# A nanobody against NusA, substitution by substitution

The target is the probable transcription termination protein NusA, or possibly a single domain of it.

Target sequence: MKIRLDTEALKKINLFQTITGSDILDMIDTDDQIFFVVTEGDYGLAVGKDGVKIKKAEKIFKKRIKIIEASKDLETFIKNMIPEVKEIIVKDKKIRIKIDIKDRPRVIGKSGKNIKVMKQLLERMFEINDIKIL

Starting nanobody (VHH): EVQLVESGGGLVQAGGFLRLSCELRGSTISGYTTAWFRQAPGKEREFVAGMRSVRIYSEFVKGRFTISRDNAKSTVYLQMSSLKPEDTAIYFCARADRGTRYLSPSDYDYWGRGTQVTVSS

Backbone model:
């Protein structure tokens, strides 16, 4: 696993770590929100009691922030990203995730924005090269 | 000393049904990933199905096989239906104590000795 972060990403990671005390492994910045992947066990540090730390960070970044807890277990990481998962179908380095049809729009996101981020994280963390929501 | 004991294999005609069982001795089953792998002659061991809190299937067997478990009996099952000659293989039960990518045999810490499934035309 080789995660390469540019200078802007590193600055945002450092700032978020300073605000929260959490250890950040990766981030993806989109036009409407920032995704931070925190070290396993650091979810509570990143969010803070009653969400105080993440709300402070959101004001500073002027953008919504989503925290995803890292895990060495594929099922756990998928559930951390997609709590709605019902079933996972695998072929080589490709996965298909089954969810209730009512949840598909929220999980996929407008114009596929959310699924694109999830694909990037799975590629970086697990070397999964394709993901689709069924 | 965790031991995995498979049973339920045998000879069946194409289109037939089998139910494989894997008893985990010396440990509880809940909280761990348990999986079925298979190995046909001359081929690599390949992932069939697994579960911990959700069920995970290889694409080639989805729809025909169902994984399930009975926590009270510490037993994992593979219900196999619509069997094909291509399903002929030794089926192994495996357990991972730590994170797993499900597909890789190297992620699994304990293995059973396997049970032979033979599907005739």
């Amino acid at each position: 696993m080789k995660i390469r972060l540019d200078t802007e990403a590193l600055k945002k990671i450092n700032l978020f770590q300073t605000i929260t005390g959490s250890d950040i492994l990766d981030m993806i910045d989109t036009d409407d929100q920032i995704f931070f992947v925190v070290t396993e066990g650091d979810y509570g540090l990143a969010v803070g009691k009653d969400g105080v730390k993440i709300k402070k960070a959101e004001k500073i970044f002027k953008k919504r922030i989503k925290i995803i807890e890292a895990s060495k277990d594929l099922e756990t990481f998928i559930k951390n990203m997609i709590p709605e998962v019902k079933e996972i179908i695998v072929k080589d380095k490709k996965i298909r995730i089954k969810i209730d049809i009512k949840d598909r729009p929220r999980v996929i996101g407008k114009s596929g924005k959310n699924i694109k981020v999830m694909k990037q994280l799975l590629e970086r963390m697990f070397e999964i090269n394709d993901i689709k929501i069924l | 000393e965790v031991q995995l004991v498979e049973s339920g294999g045998g000879l069946v005609q194409a289109g037939g049904f089998l139910r494989l069982s894997c008893e985990l001795r010396g440990s509880t089953i809940s909280g761990y990933t348990t999986a079925w792998f298979r190995q046909a002659p001359g081929k690599e061991r390949e992932f069939v199905a697994g579960m911990r809190s959700v069920r995970i299937y290889s694409e080639f067997v989805k729809g025909r096989f169902t994984i399930s478990r009975d926590n009270a009996k510490s037993t994992v099952y593979l219900q196999m239906s619509s069997l094909k000659p291509e399903d002929t293989a030794i089926y192994f039960c495996a357990r991972a104590d730590r994170g797993t990518r499900y597909l890789s045999p190297s992620d699994y810490d304990y293995w059973g000795r396997g049970t032979q499934v033979t599907v005739s035309s």

The site combines a loop (K72, D73), a helix (L74 to K79), a strand (K86 to K91) and a patch from M125 to E127. The nanobody's CDR2 pairs with the strand, backbone to backbone, while CDR3 reaches the loop, helix and patch. Numbering is sequential along each chain and follows no antibody scheme.

Every structure and every gain, loss or tie described here is computed rather than measured. Each mutant is built from and compared with the parent, the best design so far.

## The paired strand and the start of the helix

The first mutant changes R to E at position 55 and L to Y at position 103. The binder's R55 hydrogen-bonds through its backbone to target I88, and L103 rests on target V90 and D92. Introducing the pair sharply lowers predicted affinity. No reliable complex emerges. A glutamate near target E87 might be repelled, but the tyrosine could equally be responsible.

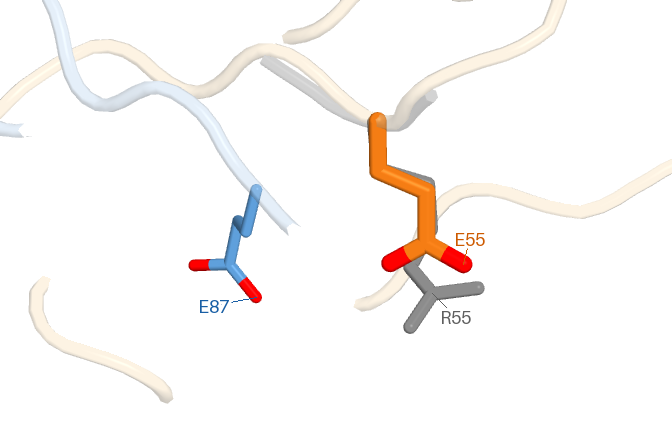
R to E at position 55 beside target E87, with the old side chain gray, the new one orange and target residues blue. Here and below, any dashes link polar atoms that lie close in one sampled model; the description keeps to bonds found in a majority of the models.

Next come R to Q at position 55 and G to P at position 99. R55 has its backbone bond to target I88, while G99 only grazes target K72 and D73. With these substitutions, affinity will probably increase, and this mutant becomes the parent. Q55 keeps the backbone bond, and P99 settles against K72 and D73. Proline may add contact and stiffen CDR3, though its share of the gain is unknown.

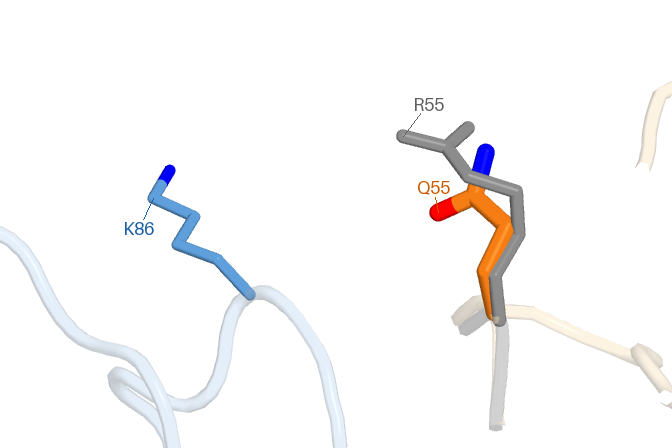
R to Q at position 55, near target K86.

R to N at position 52 replaces a residue that forms a salt bridge with target D73, lies against E75 and hydrogen-bonds to T76. In the calculations, this appears to compromise binding severely. The docking becomes uncertain, perhaps because short, neutral asparagine lacks the reach and charge to complement this acidic surface.

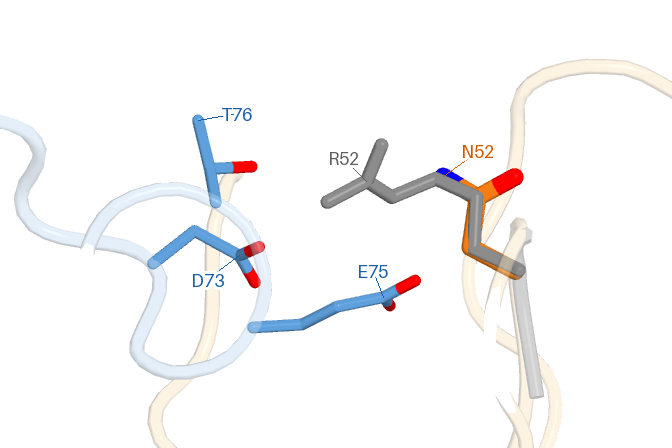
R to N at position 52, with target D73, E75 and T76.

T to A at position 100 shortens a residue with backbone-mediated hydrogen bonds to target D73 and L74. The substitution greatly reduces predicted affinity. No convincing binding mode remains. Alanine could make the same backbone bonds, so the branched side chain may be what holds the loop in position.

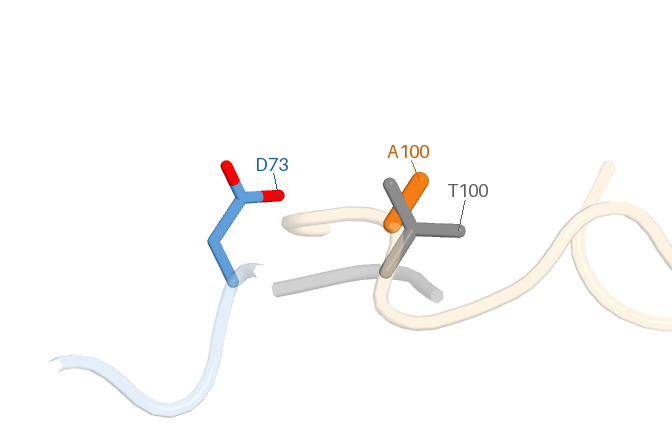
T to A at position 100, beside target D73.

## Between the helix and the strand

V to M at position 54 alters a residue that sits against target E75, K86 and I88, with a backbone hydrogen bond to E75. This mutant is predicted to perform far worse than the parent. Its placement is unresolved, and the longer methionine may not fit a space that suits compact valine.

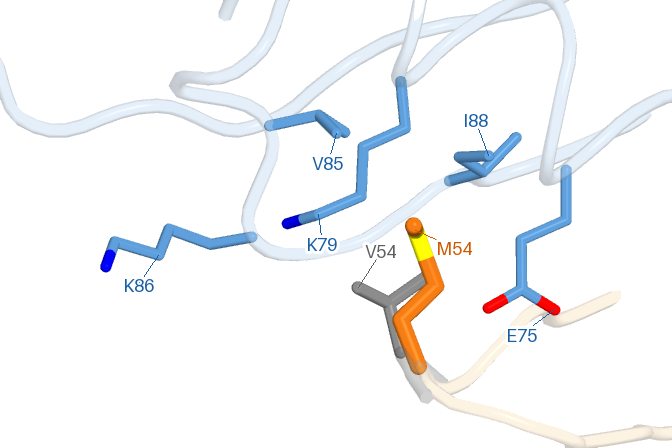
V to M at position 54, among target E75, K79, V85, K86 and I88.

Another mutant combines V to A at position 54 with E to K at position 59. V54 has the contacts just described, while E59 pairs its backbone with target V90, touches K91 and forms a salt bridge with R96. Introducing both lowers expected affinity steeply. The model finds no trustworthy arrangement. Alanine could leave a gap, and lysine would face positive charges, so either could be the cause.

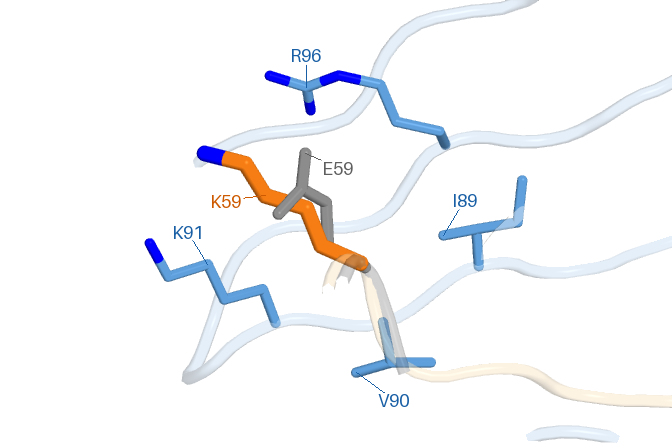
E to K at position 59, with target I89, V90, K91 and R96.

S to A at position 30 comes with L to W at position 103. S30, in CDR1, has no lasting target contact, and L103 lies on target V90 and D92. With this pair, affinity will probably rise, and the mutant becomes the parent. A30 stays clear of the target, while W103 meets target L74, V90 and I128. The broad ring plausibly covers more hydrophobic surface, although the two substitutions are not separated here.

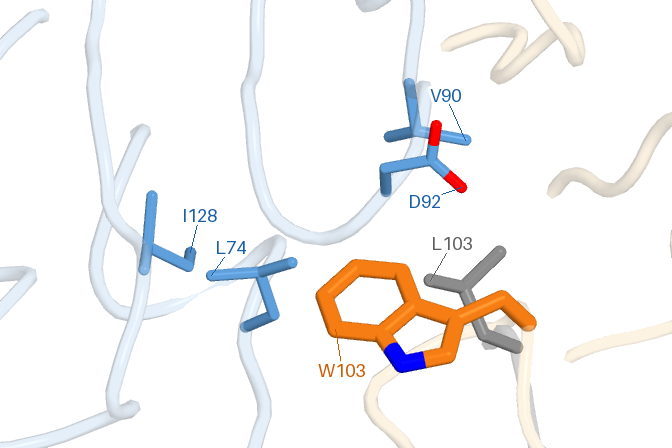
L to W at position 103, with target L74, V90, D92 and I128.

I to M at position 56 changes a residue lying across target I88 and V90. In the model, it appears to weaken binding greatly. Yet M56 touches the same two residues, and the binder's K62 gains contact with target I89. The contacts do not explain the loss; isoleucine's branching at the beta carbon, which favors strand geometry, may matter.

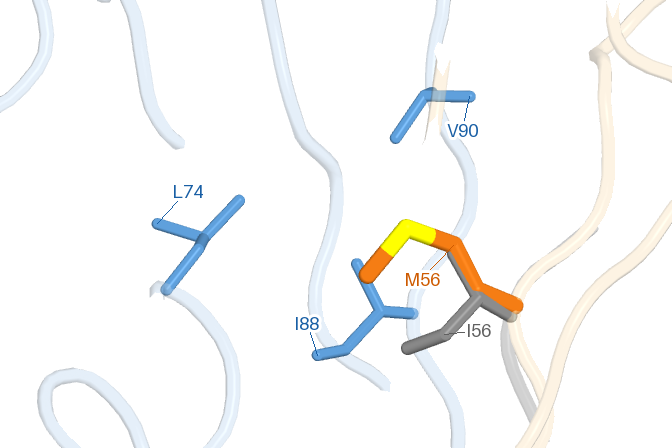
I to M at position 56, with target L74, I88 and V90.

The next mutant has S to R at position 53 and Y to F at position 57. S53 hydrogen-bonds to target E75 and K79, while Y57 leans on target E87 and pairs its backbone with I88 and V90. Together they reduce predicted affinity substantially. No dependable complex forms. Arginine may crowd the helix near K79, but the loss of tyrosine's hydroxyl could also contribute.

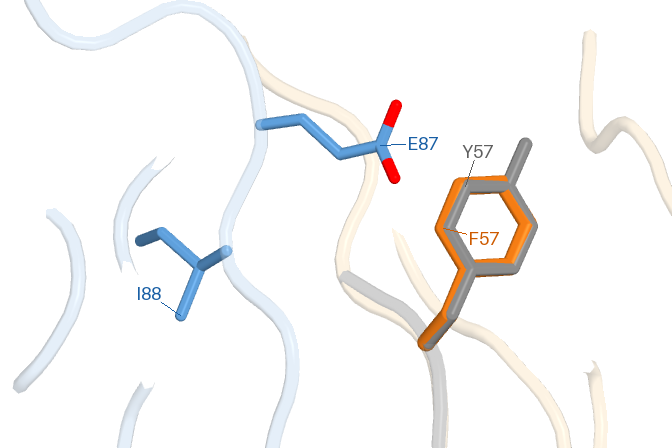
Y to F at position 57, with target E87 and I88.

V to Q at position 54 again replaces the valine nestled against target E75, K86 and I88. The mutant performs much worse than the parent in the prediction. It has no well-defined position on the target. With the methionine and alanine results, this suggests a need for valine's particular size and branching.

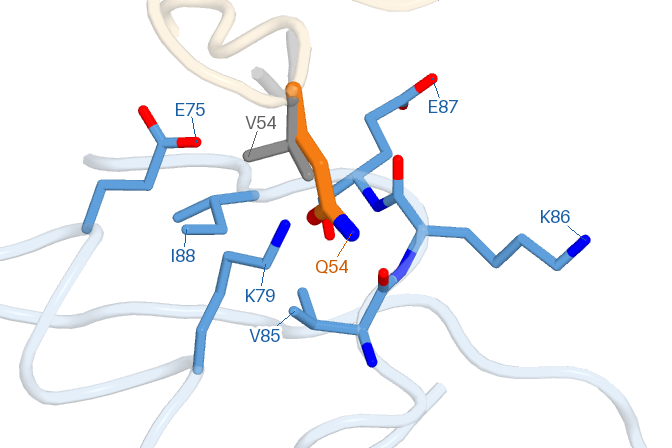
V to Q at position 54, laid onto the earlier design's pose, with target E75, K79 and V85 to I88.

I to L at position 56 is paired with E to Q at position 59. I56 covers target I88 and V90, while E59 touches I89 and K91 and pairs its backbone with V90. Introducing these conservative substitutions markedly lowers predicted affinity. The complex cannot be modelled with confidence. Leucine, like methionine, lacks beta branching, and glutamine gives up a negative charge near basic residues. Either might account for the drop.

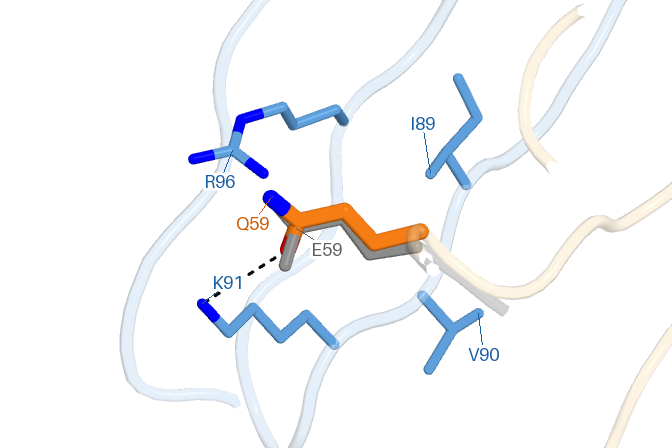
E to Q at position 59, with target I89, V90, K91 and R96.

## Where CDR2 and CDR3 meet the target

S to G at position 58 removes a side chain from a residue that just brushes target I89 and V90. With this substitution, affinity will probably increase, making this the new parent. G58 only skims V90, so new contacts do not explain the gain. Glycine's flexibility may help the binder's neighboring Y57 and E59 align with the strand.

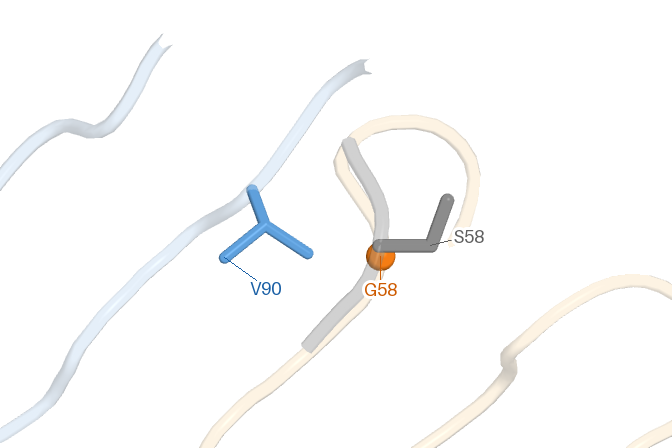
S to G at position 58, beside target V90.

Now R to K at position 52 accompanies T to V at position 100. R52 engages target D73, E75 and T76, while T100 hydrogen-bonds to D73 and L74. In the calculations, the pair appears to boost binding, and it is carried forward. V100 keeps the backbone bonds but loses a side-chain bond to D73. K52 makes only glancing contact, and the binder's I56 loses touch with target V90. These losses leave the gain unexplained. Still, lysine keeps the charge and valine the branching that asparagine and alanine lacked.

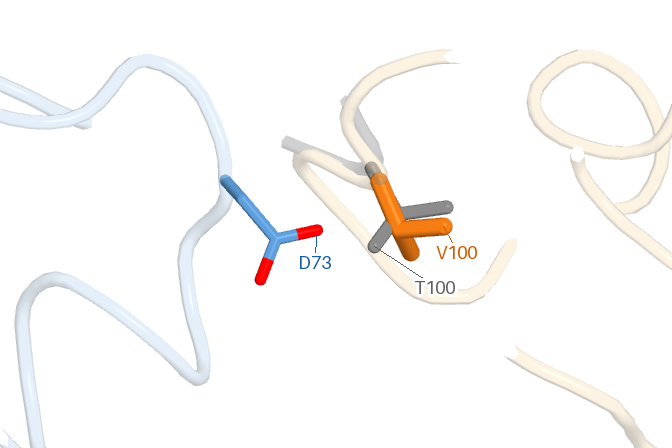
T to V at position 100, beside target D73.

Q to L at position 55 and Y to K at position 57 both alter the paired strand. Both old residues make backbone bonds to target I88, and Y57 also contacts V90 and E87. The substitutions strongly reduce predicted affinity. No credible docking results. Losing the aromatic ring or the polar amide might unsettle the pairing.

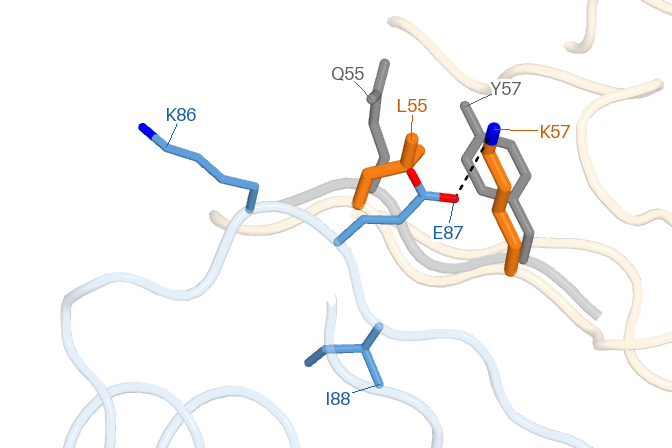
Q to L at position 55 and Y to K at position 57, with target K86, E87 and I88.

K to R at position 52 is combined with R to D at position 101. K52 lightly touches target D73, E75 and T76, while R101 hydrogen-bonds to the backbone of target M125 and lies on F126. This mutant is expected to perform far worse than the parent. Its binding geometry is uncertain. Earlier parents accommodated R52, so suspicion falls on D101, which is short, cannot donate that side-chain bond and brings negative charge near target E127.

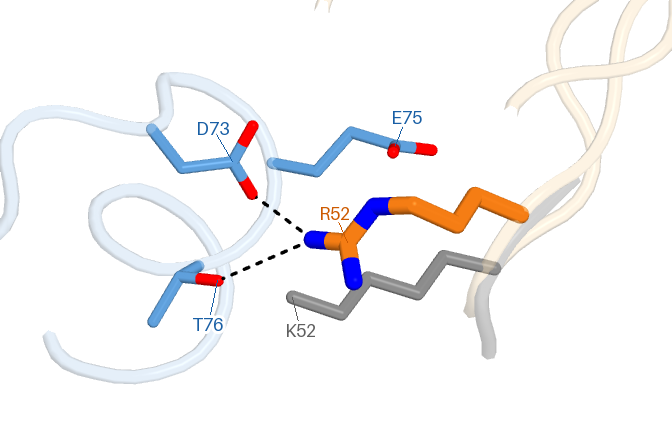
K to R at position 52, with target D73, E75 and T76.

## CDR1 and CDR3

Y to K at position 32 comes with W to L at position 103. Y32 makes no persistent target contact, whereas W103 now spans target L74, E75, I88 and V90. Introducing both keeps predicted affinity about level, so the parent stays. K32 remains away from the target, and L103 touches only V90. Meanwhile, the binder's K52 gains a salt bridge to target D73 and hydrogen bonds to E75 and T76. These may offset the lost packing, so tryptophan does not look indispensable.

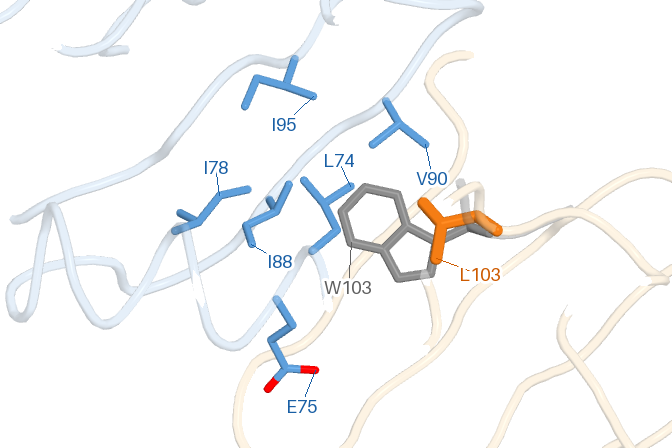
W to L at position 103, with target L74, E75, I78, I88, V90 and I95.

T to V at position 34 and R to G at position 98 replace two residues with no sustained target contact. With both, affinity will probably stay put, and the parent is retained. Neither new residue engages the target, which may explain the tie. The binder's K52 gains a backbone hydrogen bond to target E75, and V54 reaches V85 and E87, without evident benefit.

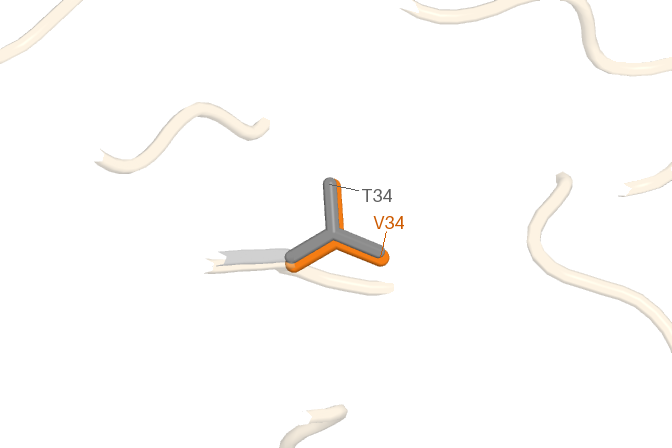
T to V at position 34, with no target residue close enough to draw.

## The whole interface

The best design carries A30, K52, Q55, G58, P99, V100 and W103. It is predicted to bind far better than the starting nanobody, with a confidently modelled interface.

Final sequence: EVQLVESGGGLVQAGGFLRLSCELRGSTIAGYTTAWFRQAPGKEREFVAGMKSVQIYGEFVKGRFTISRDNAKSTVYLQMSSLKPEDTAIYFCARADRPVRYWSPSDYDYWGRGTQVTVSS

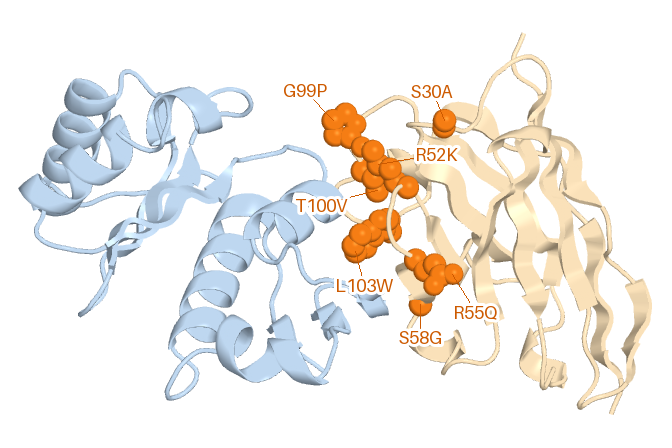
The final complex, with the target pale blue, the binder pale orange and side chains that differ from the start as orange spheres.

The predictions favor a binder whose positions 55, 57 and 59 pair their backbones with target I88 and V90. Along this strand, they favor compact, branched V54 and I56 and a flexible G58. Small polar S53, neutral Q55, aromatic Y57 and acidic E59 near target K91 are worth keeping, though each was varied only alongside another position.

At the target's loop and helix, they favor a long, positive residue at binder position 52, proline at 99 and a beta-branched residue at 100. R101 suits target M125 and F126, and a hydrophobic tryptophan or leucine at 103 covers target V90.

The clearest things to avoid are longer, unbranched side chains at 54 and 56, asparagine at 52 and alanine at 100. Charge reversals at 55, 59 and 101 also look risky, although that evidence comes from double mutants.